User: The target is the PRC barrel domain of ribosome maturation factor RimM from Rhodococcus jostii.

Target sequence: PDEFYDHELEGLSVRLADGTEVGTVIEVLHSAAGELLSIRRAGDQSGELLVPFVAAIVTSVSVADGVALIDPPEGL

Starting nanobody, numbered sequentially along the chain: EVQLVESGGGVVQPGGSLRLSCAASGFTISRYLMYWYRQAAGIERELIAYIVMEDFTKYVDSVKGRFTISRDNSENTMYLQMNSLRAEDTGLYYCARDEEPFPGIFDVGEDPGHWGQGTLVTVSS

Computed backbone of the complex, before any changes:
């Protein structure tokens, strides 16, 4: 299913569908409204992206491959 | 027109408290990632805390446990409660709004593009 433990998501390489590296998941933020992935941007140690963990945006997750794919509604 | 107006700054003794306000107009505060930044003399602005969605908050280590960000959606206002203030907390405090509303991807490391004028906090004995 699409249920994952935080430690399974932390460390995943986040990429666009075309393979473009976006960053690495550093934390999963939880609330009653849902979850956000906190992502350290590739090549920028100070940059952070917050990505809603919803199927419309996070289109696949492979813990075995260490990869999550995203399809941002407006791009990056 | 998007506007952010900070208030509540002042002079306070070490160990004291202040509550900053950021009154927003031209947009609905609850739909955006909102930030507090500060700037000490001679250095670049530093992100210190943010709030997104209902209650997702994050703080830099130097203020964690002492500062609390919150908002009142009925007043369209964000707050920063600052406790146990130290001399190194002295600076000009800005609120800022991210460019993209929720639900969208938020780029915390980029210049937000929408800033208030700043409110000065001075911690001195």
């Amino acid at each position: 299913p699409d249920e994952f433990y935080d430690h399974e998501l932390e460390g995943l390489s986040v990429r666009l569908a075309d393979g473009t590296e976006v960053g690495t998941v550093i934390e999963v933020l939880h609330s009653a409204a849902g979850e956000l992935l906190s992502i350290r941007r590739a090549g920028d140690q100070s940059g952070e992206l917050l990505v809603p963990f919803v199927a419309a945006i996070v289109t696949s997750v492979s813990v075995a491959d260490g990869v999550a794919l995203i399809d941002p509604p407006e791009g990056l | 027109e998007v506007q952010l107006v900070e208030s509540g700054g002042g002079v306070v003794q070490p160990g004291g408290s202040l509550r900053l306000s950021c009154a927003a107009s031209g947009f609905t505060i609850s739909r955006y990632l909102m930030y507090w930044y500060r700037q000490a003399a001679g250095i670049e602005r530093e992100l210190i805390a943010y709030i997104v969605m209902e209650d997702f908050t994050k703080y830099v280590d130097s203020v964690k446990g002492r500062f609390t960000i919150s908002r009142d959606n009925s007043e369209n206002t964000m707050y920063l409660q600052m406790n146990s203030l130290r001399a190194e907390d002295t600076g000009l405090y800005y609120c800022a709004r991210d460019e993209e509303p929720f639900p969208g991807i938020f780029d915390v490391g980029e210049d937000p593009g929408h800033w208030g004028q700043g409110t000065l906090v001075t911690v001195s004995s």

Every structure and effect on binding here is a computational prediction from a model of the interface, not a measurement.

Is the nanobody a worse binder after D55Y/F56H/V108H?

Model: Yes, it is predicted to bind far worse, so the starting design remains the current lead. Originally, binder Asp55 grazes target Ser31, Phe56 rests on target Leu29, and Val108 lies against target Glu48 and Leu50, sharing a backbone hydrogen bond with Glu48. The variant cannot be placed reliably on the target. Making two hydrophobic contacts more polar may be the cost, but no change is isolated.

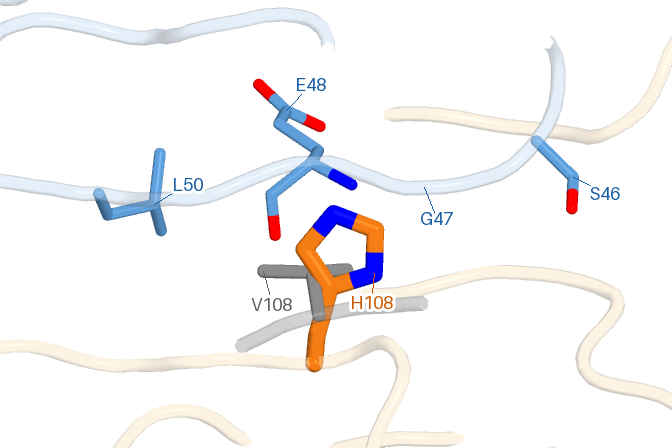
V108H beside target Glu48 and Leu50, with the old side chain gray, the new one orange and target residues blue. Dashes in these pictures mark polar contacts in a single prediction; the text counts only contacts that most of the models share.

User: Does D55H/D107Y/G109K weaken or strengthen the association?

Model: It is predicted to do neither, and the current lead stays. Binder Tyr107 trades aspartate's salt bridge with target Arg41 for packing against it, which may compensate, and still touches target Leu49. Binder His55 only brushes target Ser31, and Lys109 finds no lasting partner.

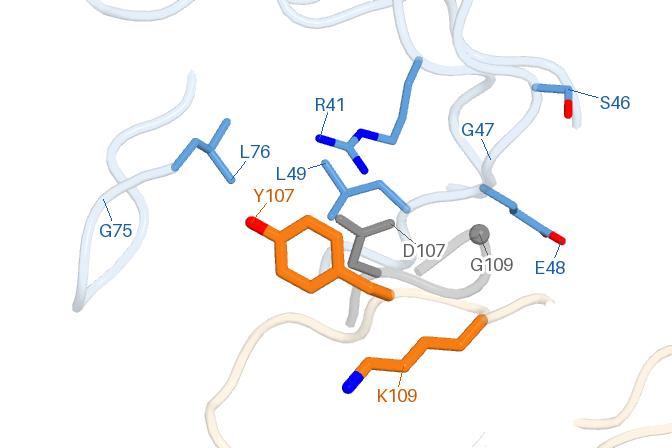
D107Y/G109K near target Arg41, Glu48 and Leu49.

User: Which way does affinity move with F56I/E99S?

Model: Upward in the prediction, making this the current lead. In CDR2, binder Phe56 lies against target Leu29 alone, whereas Ile56 also reaches His30, Ser31 and Leu36. Binder position 99 has no stable contact before or after, so a better fit of the branched side chain is the likelier explanation, though the changes come together.

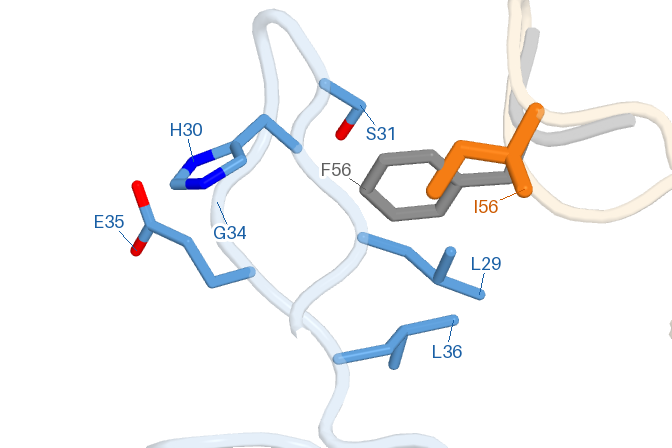
F56I with target Leu29, His30, Ser31 and Leu36.

User: What is the impact of K58N/F106V on binding strength?

Model: Predicted strength decreases, and both changes are dropped. Binder Lys58 forms a salt bridge with target Glu27 that neutral asparagine cannot. Binder Val106 keeps the backbone hydrogen bond to target Leu50 but loses phenylalanine's packing there. Either loss could matter.

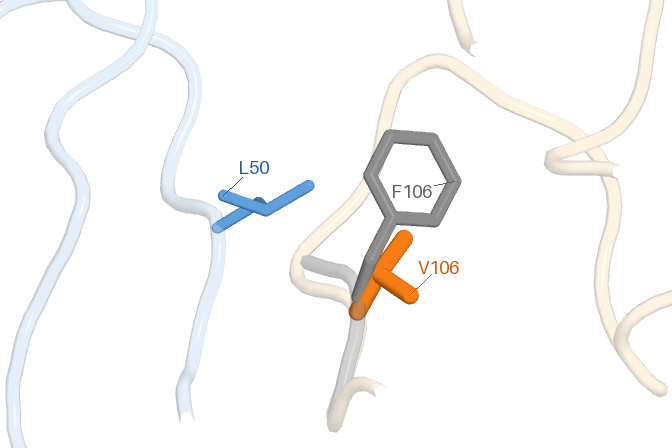
F106V beside target Leu50.

User: Does V52I/D55S bind worse than the current lead?

Model: No, modelled binding is about the same, and neither change is kept. Binder Ile52 meets target Leu36 as valine does, while Ser55 loosens aspartate's contact with target Ser31. The extra carbon at 52 seems to fit without adding much.

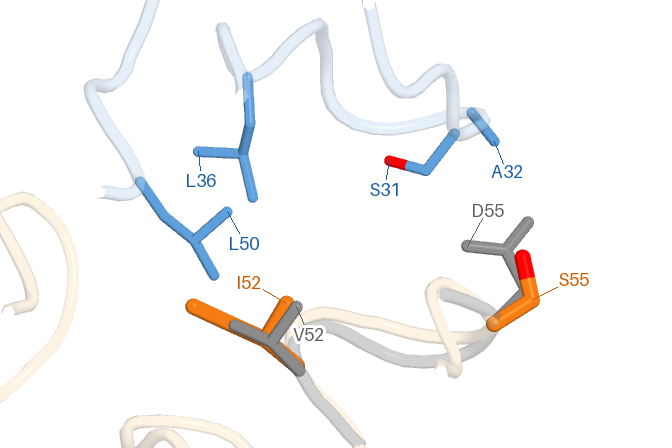
V52I/D55S near target Ser31, Ala32, Leu36 and Leu50.

User: Is the association stronger or weaker with Y50H/M53Y/V108K?

Model: Weaker, by prediction, so the current lead stands. Binder His50 loses tyrosine's hydrogen bond to target Glu48 and most of its contact with target Leu50. Binder Tyr53 retains target Ser31 and Ala33 but lacks methionine's reach to Gly34 and Leu36. Binder Lys108 adds a salt bridge with target Glu48, apparently too little to compensate.

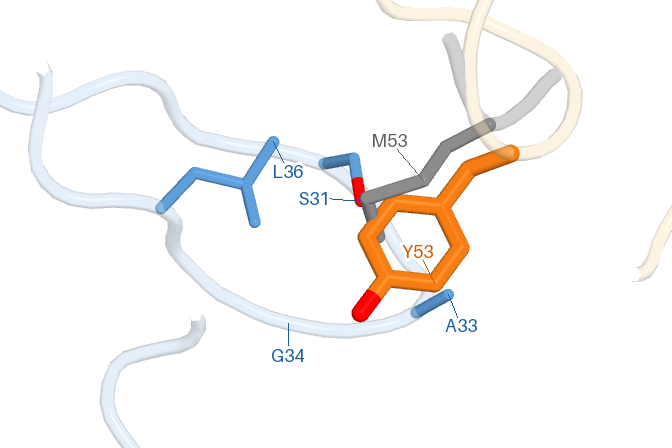
M53Y with target Ser31, Ala33, Gly34 and Leu36.

User: Where does V108K/E110Y take the affinity?

Model: Downward in the model, and the pair is discarded. Binder Lys108 again pairs with target Glu48, but gives up valine's packing against target Leu50. Binder Tyr110 loses glutamate's salt bridge to target Arg41, and the hydrogen bond from binder Tyr50 to target Glu48 disappears. Both Lys108 variants lack that bond, so lysine itself may not be to blame.

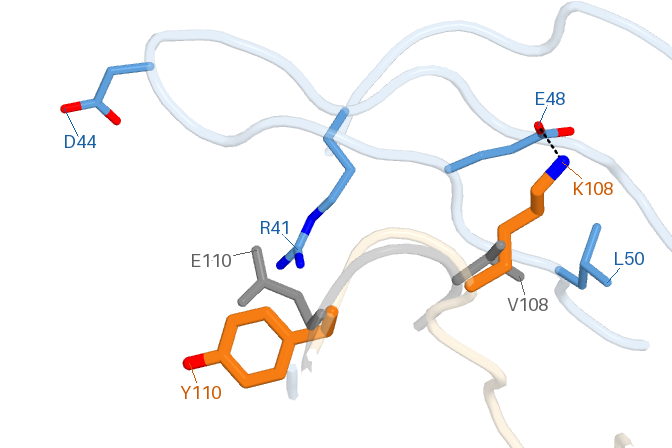
V108K/E110Y near target Arg41, Glu48 and Leu50.

User: How does D55G/E100R affect binding strength?

Model: Computed strength is essentially unaffected, leaving the current lead in place. Binder Arg100 turns a like-charge encounter with target Glu74 into a salt bridge, while Gly55 loses contact with target Ser31. These effects may cancel, or both may be small, since water competes for charged groups.

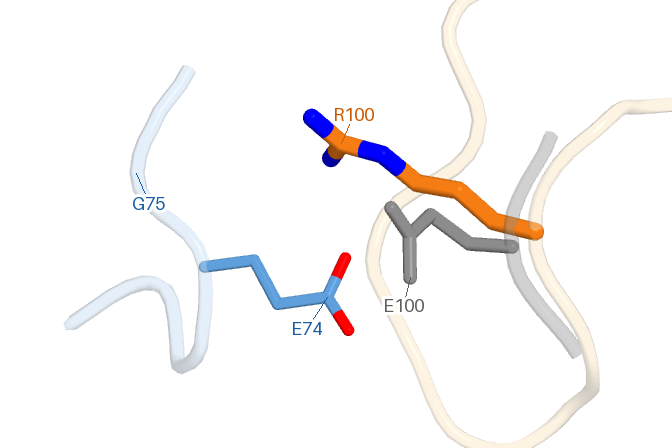
E100R beside target Glu74 and Gly75.

User: Is binding worse after D98S/G109N?

Model: No, it is predicted to be slightly better, and this becomes the current lead. Binder Asn109 hydrogen-bonds to the backbone of target Glu48, where glycine has no persistent contact. That plausibly explains the small gain, although binder position 98, without a steady target partner in either form, could contribute indirectly.

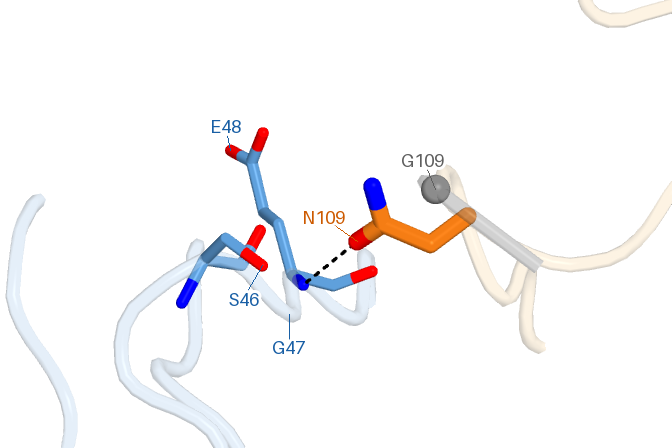
G109N with target Ser46, Gly47 and Glu48.

User: Does I29F/E100I/F102Y weaken or strengthen the association?

Model: It strengthens the predicted association greatly, and all three changes enter the current lead. Binder Tyr102 keeps phenylalanine's contact with target Pro52 and adds target Leu36, which binder Ile56 releases. Binder positions 29 and 100 have no stable target contacts before or after. This modest rearrangement does not fully explain so large a gain, and no single change can take the credit.

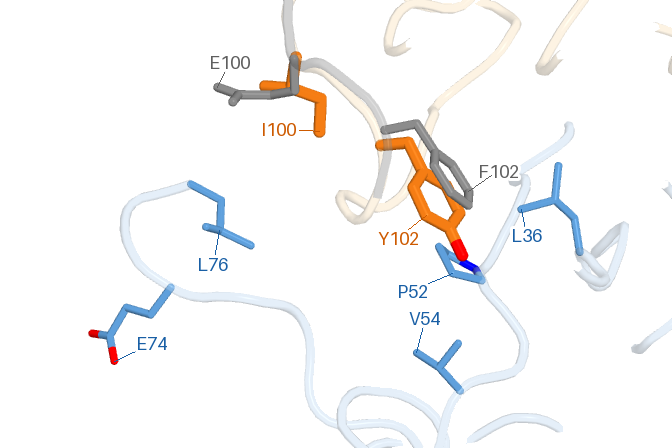
E100I/F102Y near target Leu36, Pro52 and Glu74.

User: In which direction does I56F/V108I move affinity?

Model: Predicted affinity stays about level, so the current lead is unchanged. Binder Phe56 keeps target Leu29 and exchanges His30 and Ser31 for Glu27. Binder Ile108 preserves valine's backbone bond and packing. Isoleucine's apparent advantage at 56 in the earlier round may therefore depend on its surroundings.

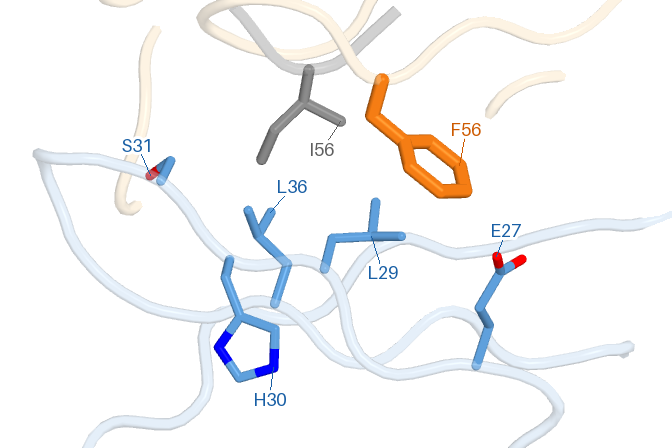
I56F with target Glu27, Leu29, His30 and Ser31.

User: What does I56F/Y102F/N109G do to binding strength?

Model: Predicted strength falls sharply, and the current lead is retained. Binder Phe56 again lets go of target His30 and Ser31, Phe102 leaves target Pro52 for Ala33 while keeping Leu36, and Gly109 loses the hydrogen bond to target Glu48. Since Phe56 is tolerated in the previous round, the other two reversions are the stronger suspects.

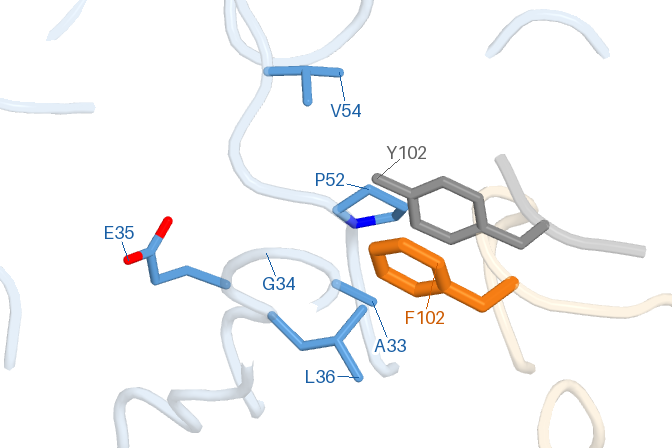
Y102F near target Ala33, Leu36 and Pro52.

User: Is M53W/Y102F/G104V a worse binder than the current lead?

Model: Yes, far worse in the prediction, so it is set aside. Binder Trp53 adds target Ala33 and Gly34 to methionine's contacts, but Phe102 loses its hold on target Leu36 and Pro52. Binder Val104, like glycine, only skims the surface. Binder Phe106 also stops packing against target Leu50, and Asn109 loses its hydrogen bond, suggesting a disturbed CDR3 loop.

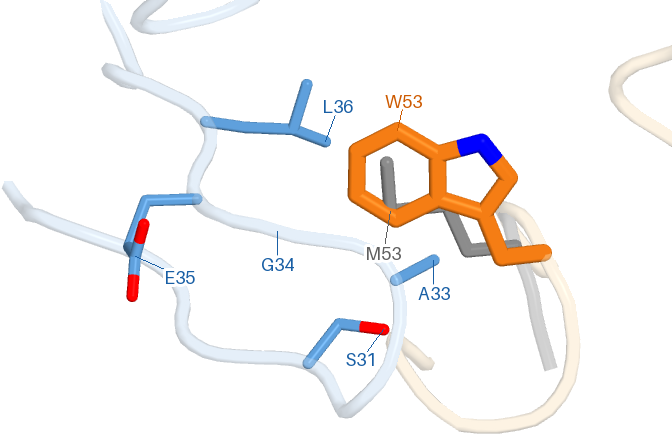
M53W with target Ser31, Ala33, Gly34 and Leu36.

User: Does I56S/G104T/I105F strengthen or weaken the association?

Model: It greatly weakens the modelled association and is not carried forward. Binder Ile105 nestles against target Val51, Ile57 and Pro72, whereas Phe105 sits by target Arg41, Ser46, Gly47 and Glu48 in a shifted pose. Binder Thr104 gains a backbone hydrogen bond with target Leu50, but Ser56 retains little of isoleucine's packing, and binder Tyr50 loses its contacts. The ring at 105 may fit the hydrophobic patch poorly, though any of the three changes could drive the shift.

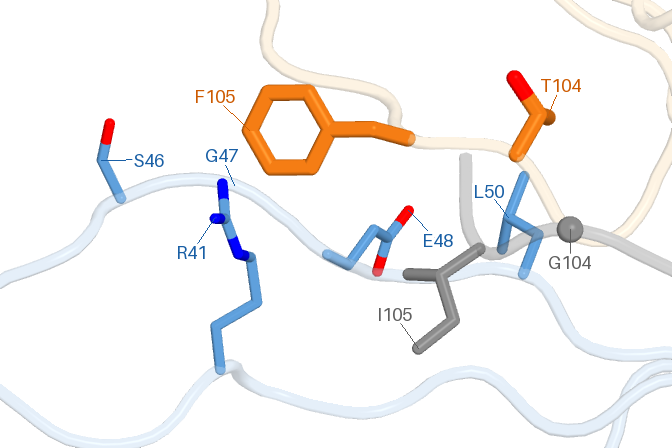
G104T/I105F near target Arg41, Glu48 and Leu50, with the old binder laid onto the new pose.

User: Which design comes out best overall?

Model: The one carrying I29F/F56I/D98S/E99S/E100I/F102Y/G109N, which has a confidently modelled interface and is predicted to bind far better than the start.

Its sequence: EVQLVESGGGVVQPGGSLRLSCAASGFTFSRYLMYWYRQAAGIERELIAYIVMEDITKYVDSVKGRFTISRDNSENTMYLQMNSLRAEDTGLYYCARSSIPYPGIFDVNEDPGHWGQGTLVTVSS

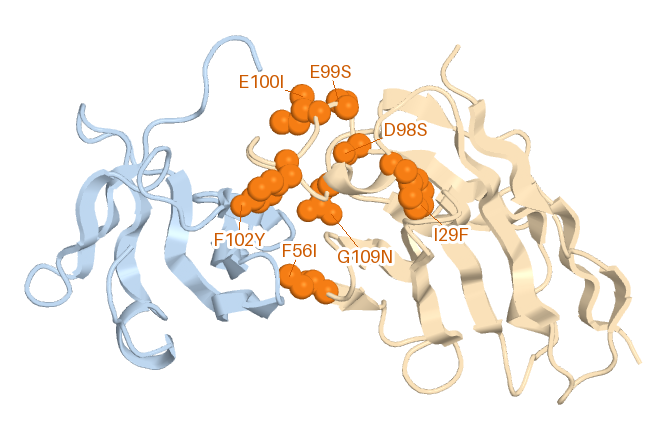
The whole final complex, with the target pale blue, the binder pale orange and side chains that differ from the start as orange spheres.

User: What does this target want from a binder?

Model: The predictions favor a CDR3 that pairs with the target's strand, through backbone hydrogen bonds from binder Phe106 to target Leu50 and binder Val108 to target Glu48. Around these, they favor an aromatic ring at binder 106, valine or isoleucine at 108, isoleucine at 105 for the hydrophobic patch, asparagine at 109 for another hydrogen bond, and tyrosine at 102 against target Leu36 and Pro52.

In CDR2, they favor binder Tyr50 bonding to target Glu48, Lys58 pairing with target Glu27, and hydrophobic side chains at 52, 53 and 56 covering target Leu29 and Leu36. Binder position 55 appears permissive.

The changes to avoid, all seen only in combinations, are polar residues at binder 56, larger ones at 104 or 105, reverting Tyr102, and giving up Tyr50, Lys58, Phe106 or Glu110. New salt bridges bring no predicted gain in variants that also lose existing contacts.